Our target is YkuV, a thiol-disulfide oxidoreductase from the Bacillaceae. The site we are looking at combines an exposed strand, the loops at either end of it, and a neighbouring helix.

Here is the target's sequence: MQLRESIPDLSGATNWLHQEIRKEELEHGLPVLIHFWSVSCDSCKRNIPVLNSVMEAHKGKIQVIAVHMPRSEKDKDLKQVIQQAQKYNIVQPIAIDDQYSLAHSFSVRTVPAYFLFDGEGQLRYKQTSGSARLLKKRIERFVD

And here is the 65-residue minibinder we start from: DETVDELLFKRTRKAADAMDALKAAGELRPFDLTFVNHNSRGEVVARFKFRFSPSGLRLIRREAN

Folding the sequences together gives this model.
Amino acid sequence: MQLRESIPDLSGATNWLHQEIRKEELEHGLPVLIHFWSVSCDSCKRNIPVLNSVMEAHKGKIQVIAVHMPRSEKDKDLKQVIQQAQKYNIVQPIAIDDQYSLAHSFSVRTVPAYFLFDGEGQLRYKQTSGSARLLKKRIERFVD
Amino acid sequence: DETVDELLFKRTRKAADAMDALKAAGELRPFDLTFVNHNSRGEVVARFKFRFSPSGLRLIRREAN
Repeated sequence: MQLRESIPDLSGATNWLHQEIRKEELEHGLPVLIHFWSVSCDSCKRNIPVLNSVMEAHKGKIQVIAVHMPRSEKDKDLKQVIQQAQKYNIVQPIAIDDQYSLAHSFSVRTVPAYFLFDGEGQLRYKQTSGSARLLKKRIERFVD
Repeated sequence: DETVDELLFKRTRKAADAMDALKAAGELRPFDLTFVNHNSRGEVVARFKFRFSPSGLRLIRREAN
């Protein structure tokens, strides 16, 4: 996915945990963070508490969507997805991308992956490293 | 070809099994799950939102295109 590209259509996901969000329902003028994770991805899960803290500190200033991208068939176990989402307090909408529709649209091959869009829905930052410090720093610069 | 009702039954059964397993483990908290059904061209044809809780499964919302 290239910088300044628009948020892809999110309707390709077959399931949503918490709430479905369609891209036309996103609030214009607010940034959007879309993050890809998996239940088997330890670095993804290490970053989620940092992400939760950043979202709490900037509540109402950024919209966040999680995408669960399985790394294997075992990762498609819905019990594990729900349990891990609850364990790590992932309270935003979670697209369950078992058919890799969103992974394809975002050109995601590995997790973690983070995509930060501006208030006009254009991609401004992407990160495929598991650095929570870099992610936090970039989000805070963007929402300030 | 499976009907919309047959697909919905299979998917709600998987979610109900997940709920029962979490309940048995003492980890159950209520959750909402939305199923998005697509046709063979990848277009959305229906959406079903359910709440799963210890008291059971409740349909919250149905939307058909």

Every complex you will meet is a computed model, and every binding outcome is a prediction drawn from it, with nothing measured.

At the outset, the binder's first strand lies alongside the target's, with binder D32, T34 and V36 making backbone hydrogen bonds to target H18, W16 and T14. The binder's helix rests against target L78, K79, I82 and Q83, while binder R47 and E63 form salt bridges with target E20 and R22. All swaps are in the binder, and each design is built on, and compared with, the best so far, which I call the baseline.

We begin with R29K and L33Y. This form of the binder is predicted to grip the target about as tightly as the baseline. Lysine keeps the hydrogen bond from its own backbone to target Q86 but drops arginine's bond to the Q86 backbone. Where leucine touched target L17, tyrosine also reaches N15, W16, L78 and I96. The wider contact brings the pair no net gain, so the baseline stays.

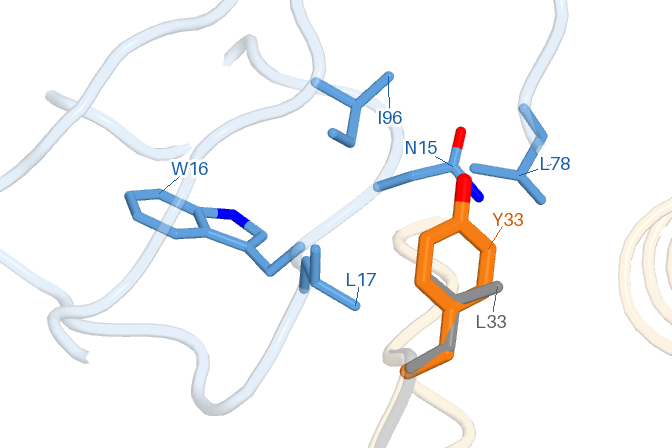
L33Y beside target N15, W16, L17, L78 and I96, with the old side chain gray, the new one orange and target residues blue. The close-ups each come from a single predicted structure, whose polar contacts are dashed; the text goes by what most predictions agree on, which may be fewer bonds.

Next come D20Q and H38R, which on this prediction would make binding much weaker. Position 20 has no lasting contact with the target either way. At 38, arginine keeps histidine's hydrogen bond to the target S11 backbone and its contact with G12, but loses T14. Perhaps a compact ring fits this loop better than a long, flexible chain.

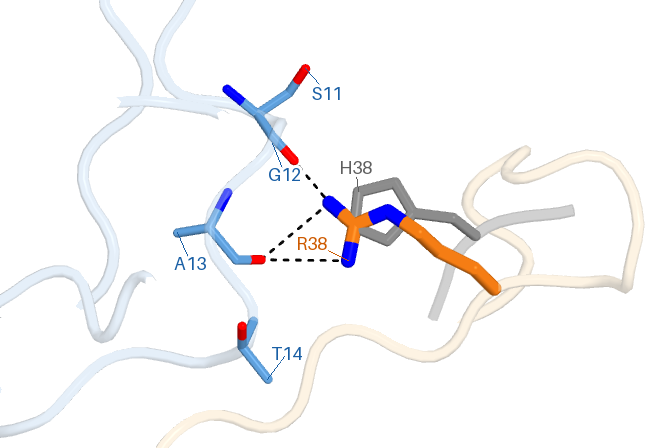
H38R beside target S11, G12, A13 and T14.

Variant D32N with V36I behaves in the model much like the baseline. Both positions keep their backbone bonds, to target H18 and T14. Isoleucine, branched like valine and similarly suited to a strand, adds contact with target W16, while binder T34 loses touch with target E20. Neither swap is kept.

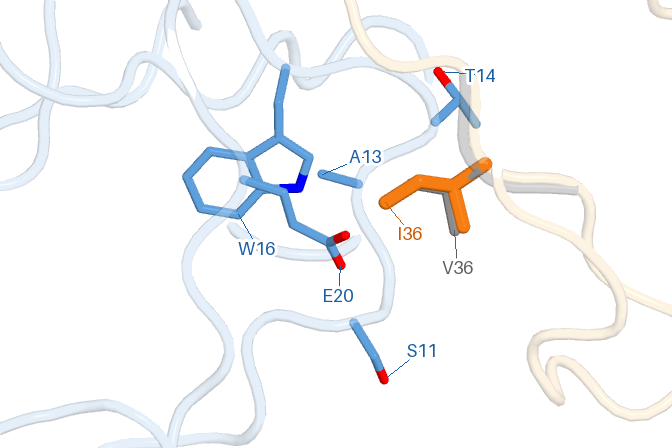
V36I among target S11, A13, T14, W16 and E20.

The R29T and F35Y form is predicted to grip the target more tightly. Threonine retains only the bond from its backbone to target Q86. Tyrosine settles against target N15, which phenylalanine only grazed, and binder L33 gains target L78, although binder A18, D32 and T34 each give up some packing. Either swap could be responsible, and both enter the baseline.

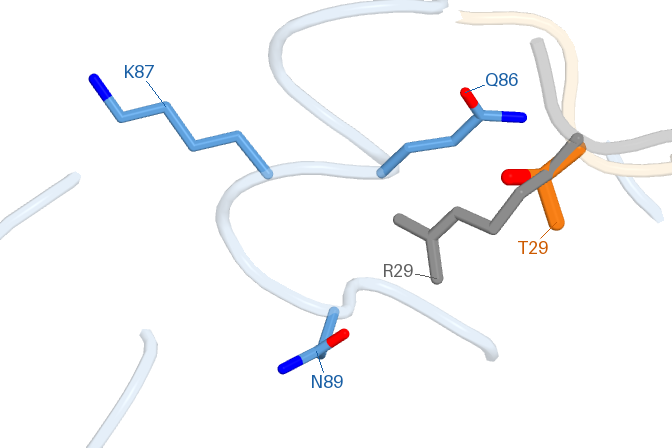
R29T near target Q86, K87 and N89.

Now take E2L and F9A, which on this prediction would make binding stronger. Neither position holds a steady contact with the target, before or after, and binder A21 and L22 actually lose contact with target K79 and Q83, respectively. The contacts do not explain this gain. We carry both swaps forward.

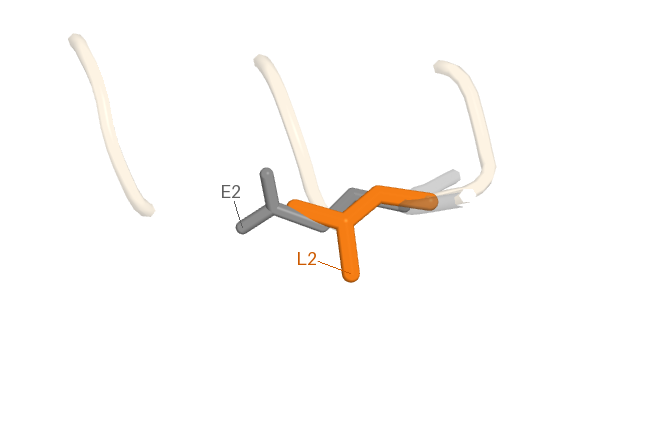
E2L, with no target residue near enough to draw.

Variant V36I with H38R behaves in the model as a badly compromised binder. Isoleucine keeps its backbone bond but shifts its packing from target T14 to W16. Arginine still bonds to target S11 but leaves G12, and binder R47 and E63 lose their hold on target R22. Both designs containing H38R fall sharply, while V36I was tolerated earlier, so I suspect the arginine.

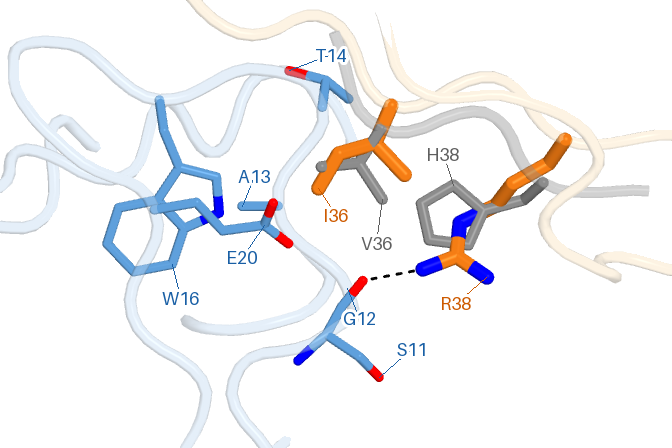
V36I and H38R with target S11, G12, A13, T14, W16 and E20.

The L33M and V36H form is expected to grip far less tightly. Methionine keeps target L17 but trades L78 for N15 and W16. Histidine preserves the backbone bond to target T14, yet its side chain turns to hydrogen-bond with E20, and binder H38 comes off target G12. A new polar contact may be poor compensation for the lost packing, though we cannot separate the two swaps.

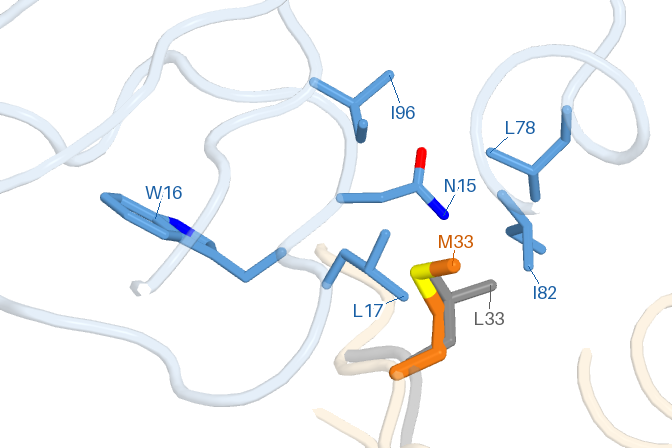
L33M among target N15, W16, L17, L78, I82 and I96.

What about T3D with D32N? On this prediction, they would make binding weaker. Position 3 makes no regular contact in either form, and asparagine keeps the backbone bond to target H18 while adding packing there. The binder's helix gains contacts too, but target R22 loses its salt bridge with binder E63 and its packing with binder R47. That loss may outweigh the gains.

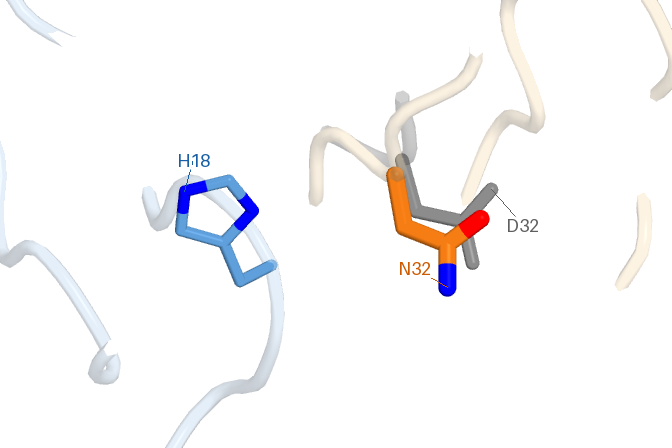
D32N next to target H18.

Variant F31R with V36N comes out of the calculation as a severely compromised binder. The model cannot place it reliably, so we have no new contacts to read. In the baseline, phenylalanine lies against target L17 and I82, and valine against T14. Putting a charge on that greasy patch, and an amide that favors strands less in place of valine, could each be costly.

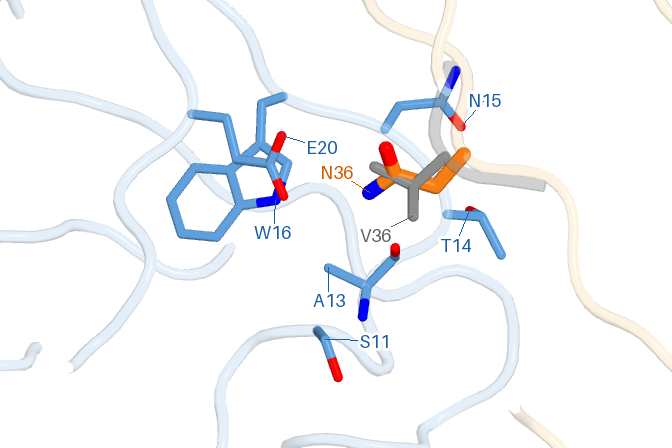
V36N laid onto the earlier design's pose, with target S11, A13, T14, N15, W16 and E20.

The A18L and T29R form is predicted to hold the target more tightly. Alanine hardly reached target L78, whereas leucine nestles against L78, K79 and I82, plausibly filling a hydrophobic gap between the helices. The returning arginine restores packing on target Q86 and the hydrogen bond to its backbone. Either could contribute, and together they give us a new baseline.

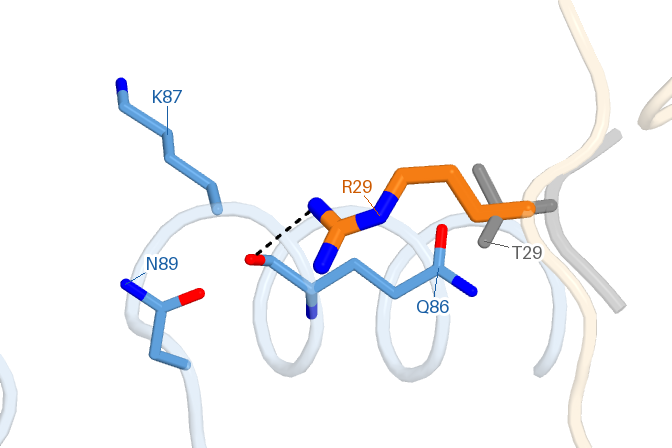
T29R near target Q86, K87 and N89.

By prediction, R29H and D32L would leave binding about the same. Histidine gives up arginine's side-chain contacts with target Q86 but keeps the bond from its own backbone. Leucine meets target H18 just as aspartate did, and binder T34 gains a backbone bond to target N15. Both swapped positions seem to work mainly through their backbones. The baseline stands.

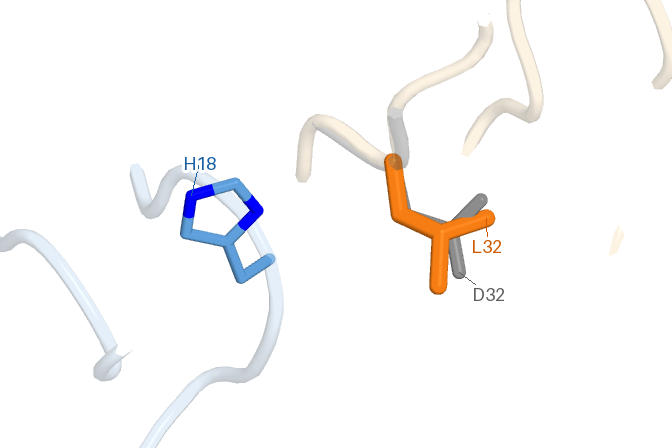
D32L next to target H18.

Variant L33T with V44N is modelled as a poorer binder. Position 44 only brushes target S11 in either form. Threonine gains a hydrogen bond to the target W16 backbone but loses leucine's packing on L17, and binder F31 loses L17 as well. My inference is that this target leucine needs hydrophobic cover that a small polar residue cannot supply.

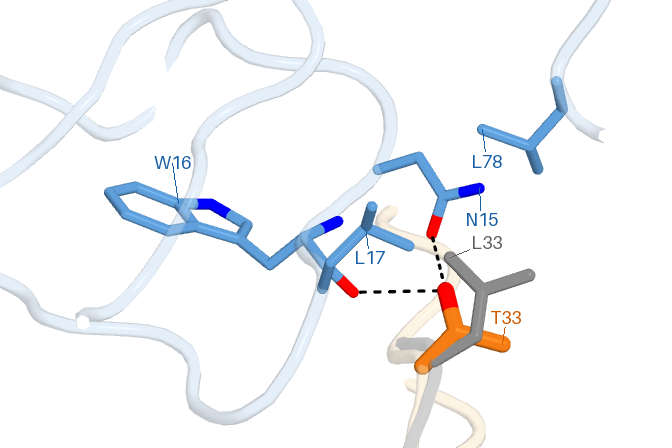
L33T beside target N15, W16, L17 and L78.

The L18W and D32Q form is computed to grip much less tightly. Tryptophan touches target L78 and I82 but loses K79, while glutamine keeps the backbone bond to target H18 without packing against it. Since position 32 has accepted other side chains, the likelier problem is a ring too bulky to sit well between the helices.

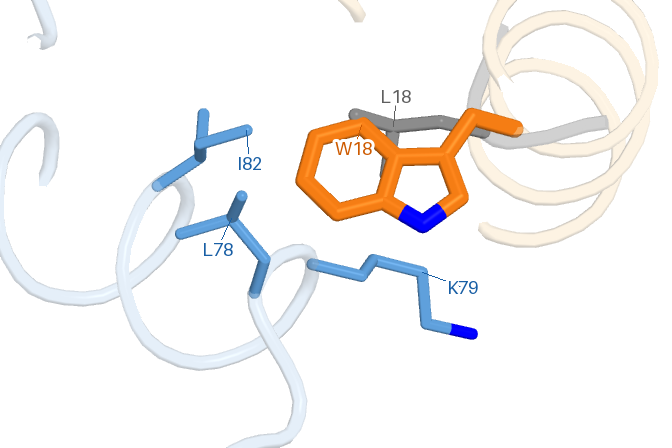
L18W against target L78, K79 and I82.

With R29Q and Y35F, predicted binding is essentially unchanged. Glutamine still rests on target Q86 and bonds to it through the binder backbone, losing only the bond to the Q86 backbone. Either ring at 35 just skims target T14 and N15, so the tyrosine hydroxyl appears to matter little in this setting. We keep the baseline.

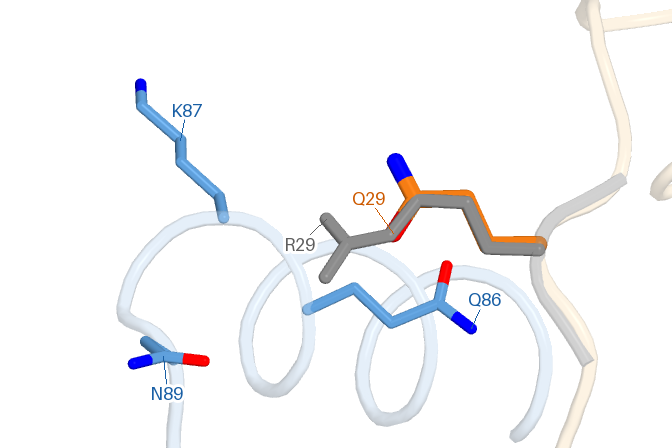
R29Q near target Q86, K87 and N89.

Variant V36I with A64R behaves in the model as roughly the baseline's equal. Isoleucine keeps valine's bond and packing with target T14 and adds W16, while position 64 makes no stable contact as either residue. There seems to be room for the extra carbon at 36 but little reward, and neither swap goes forward.

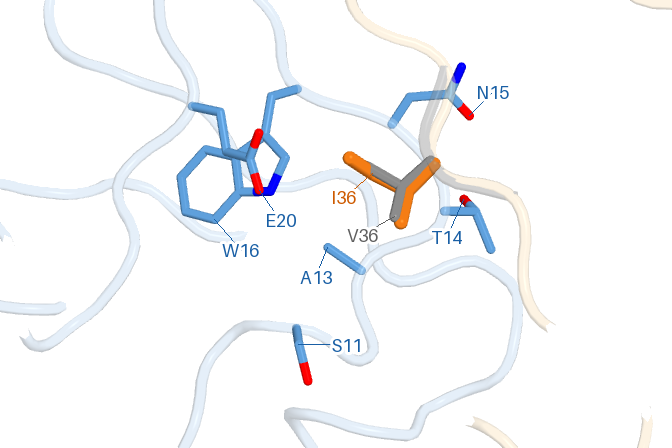
V36I among target S11, A13, T14, N15, W16 and E20.

The V36Q and H38T form is predicted to grip less tightly. Glutamine hydrogen-bonds to the backbone of target S11 and A13, but valine's strand bond and packing with T14 are gone. Threonine at 38 loses histidine's hold on target S11 and G12. The new bonds apparently do not make up for loosening this end of the strand.

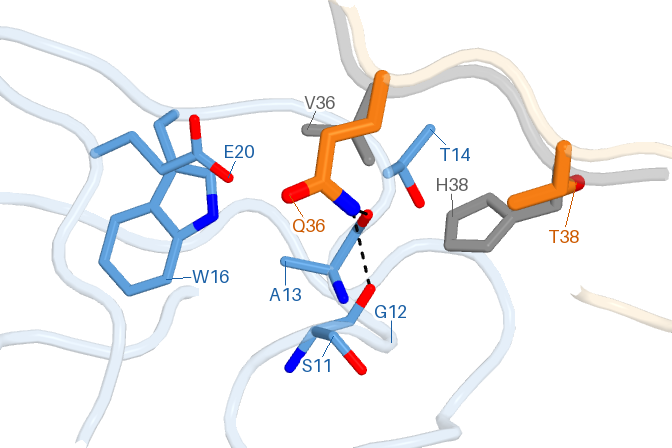
V36Q and H38T with target S11, G12, A13, T14, W16 and E20.

For T34W with K49N, the prediction is that binding would be about the same. Tryptophan keeps the backbone bond to target W16, adds one to N15, and spreads over W16, Q19 and E20. Asparagine loses lysine's faint touch on target H18. The added contact, largely with polar residues, may be worth little, and the baseline is unchanged.

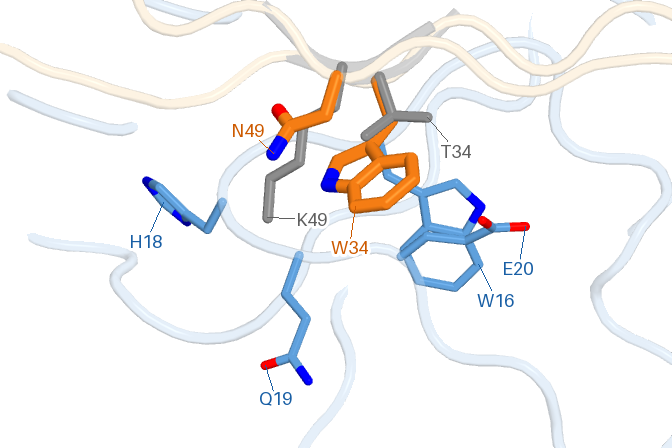
T34W and K49N with target W16, H18, Q19 and E20.

Variant R29V with D32S is modelled as a binder on a par with the baseline. Valine keeps its own backbone's bond to target Q86 and packs there, though arginine's extra bond goes. Serine keeps only the backbone bond to target H18, and binder T34 gains one to target N15. Again the backbone seems to do the work, and neither swap is adopted.

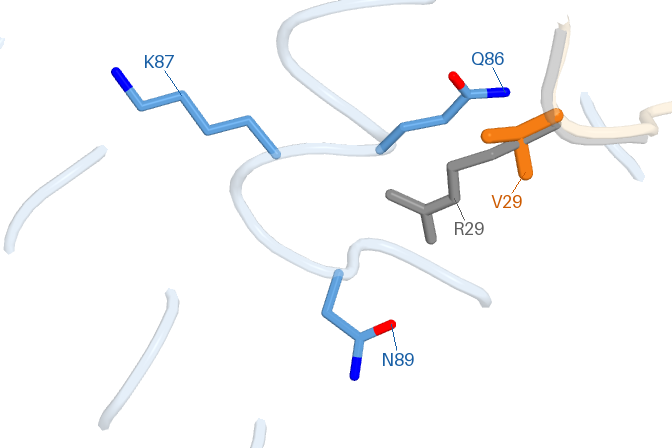
R29V near target Q86, K87 and N89.

So the best design overall is the baseline reached with A18L and T29R. It differs from the start by E2L, F9A, A18L and F35Y, has a confidently modelled interface, and is predicted to bind far better.

Here is its sequence: DLTVDELLAKRTRKAADLMDALKAAGELRPFDLTYVNHNSRGEVVARFKFRFSPSGLRLIRREAN

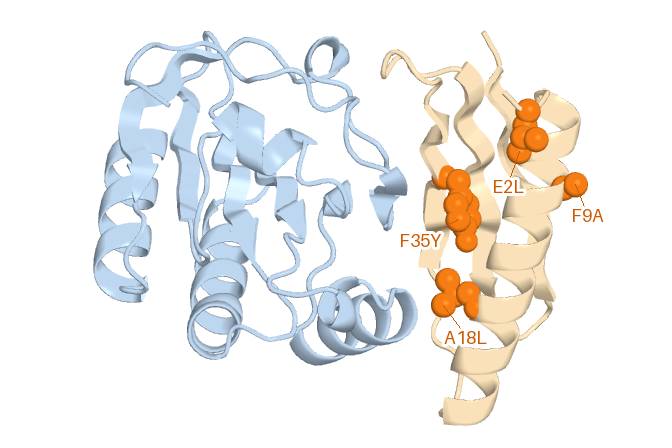
The whole final complex, with the target pale blue, the binder pale orange, and side chains that differ from the start as orange spheres.

What, then, does this target want? Because the swaps came in pairs, each preference is an inference. The predictions favor a binder strand whose backbone at 32, 34 and 36 pairs with target H18, W16 and T14, plus a backbone bond from 29 to target Q86. Side chains at 29 and 32 can vary widely, 34 accepts tryptophan, and 35 takes phenylalanine or tyrosine. They also favor binder L2 and A9 together, for reasons the contacts do not reveal.

The demanding positions appear to be those that pack. The predictions favor a medium-sized hydrophobic residue at 18, alongside binder L22, against the target helix, with binder F31 and L33 covering target L17. They favor valine or isoleucine at 36, histidine at 38 against the target loop, and keeping the salt bridges from binder R47 and E63. They argue against tryptophan at 18, arginine at 38, a charge at 31, a small polar residue at 33 and polar replacements at 36. On this surface, designs that trade snug packing for a new hydrogen bond are repeatedly predicted to bind less well.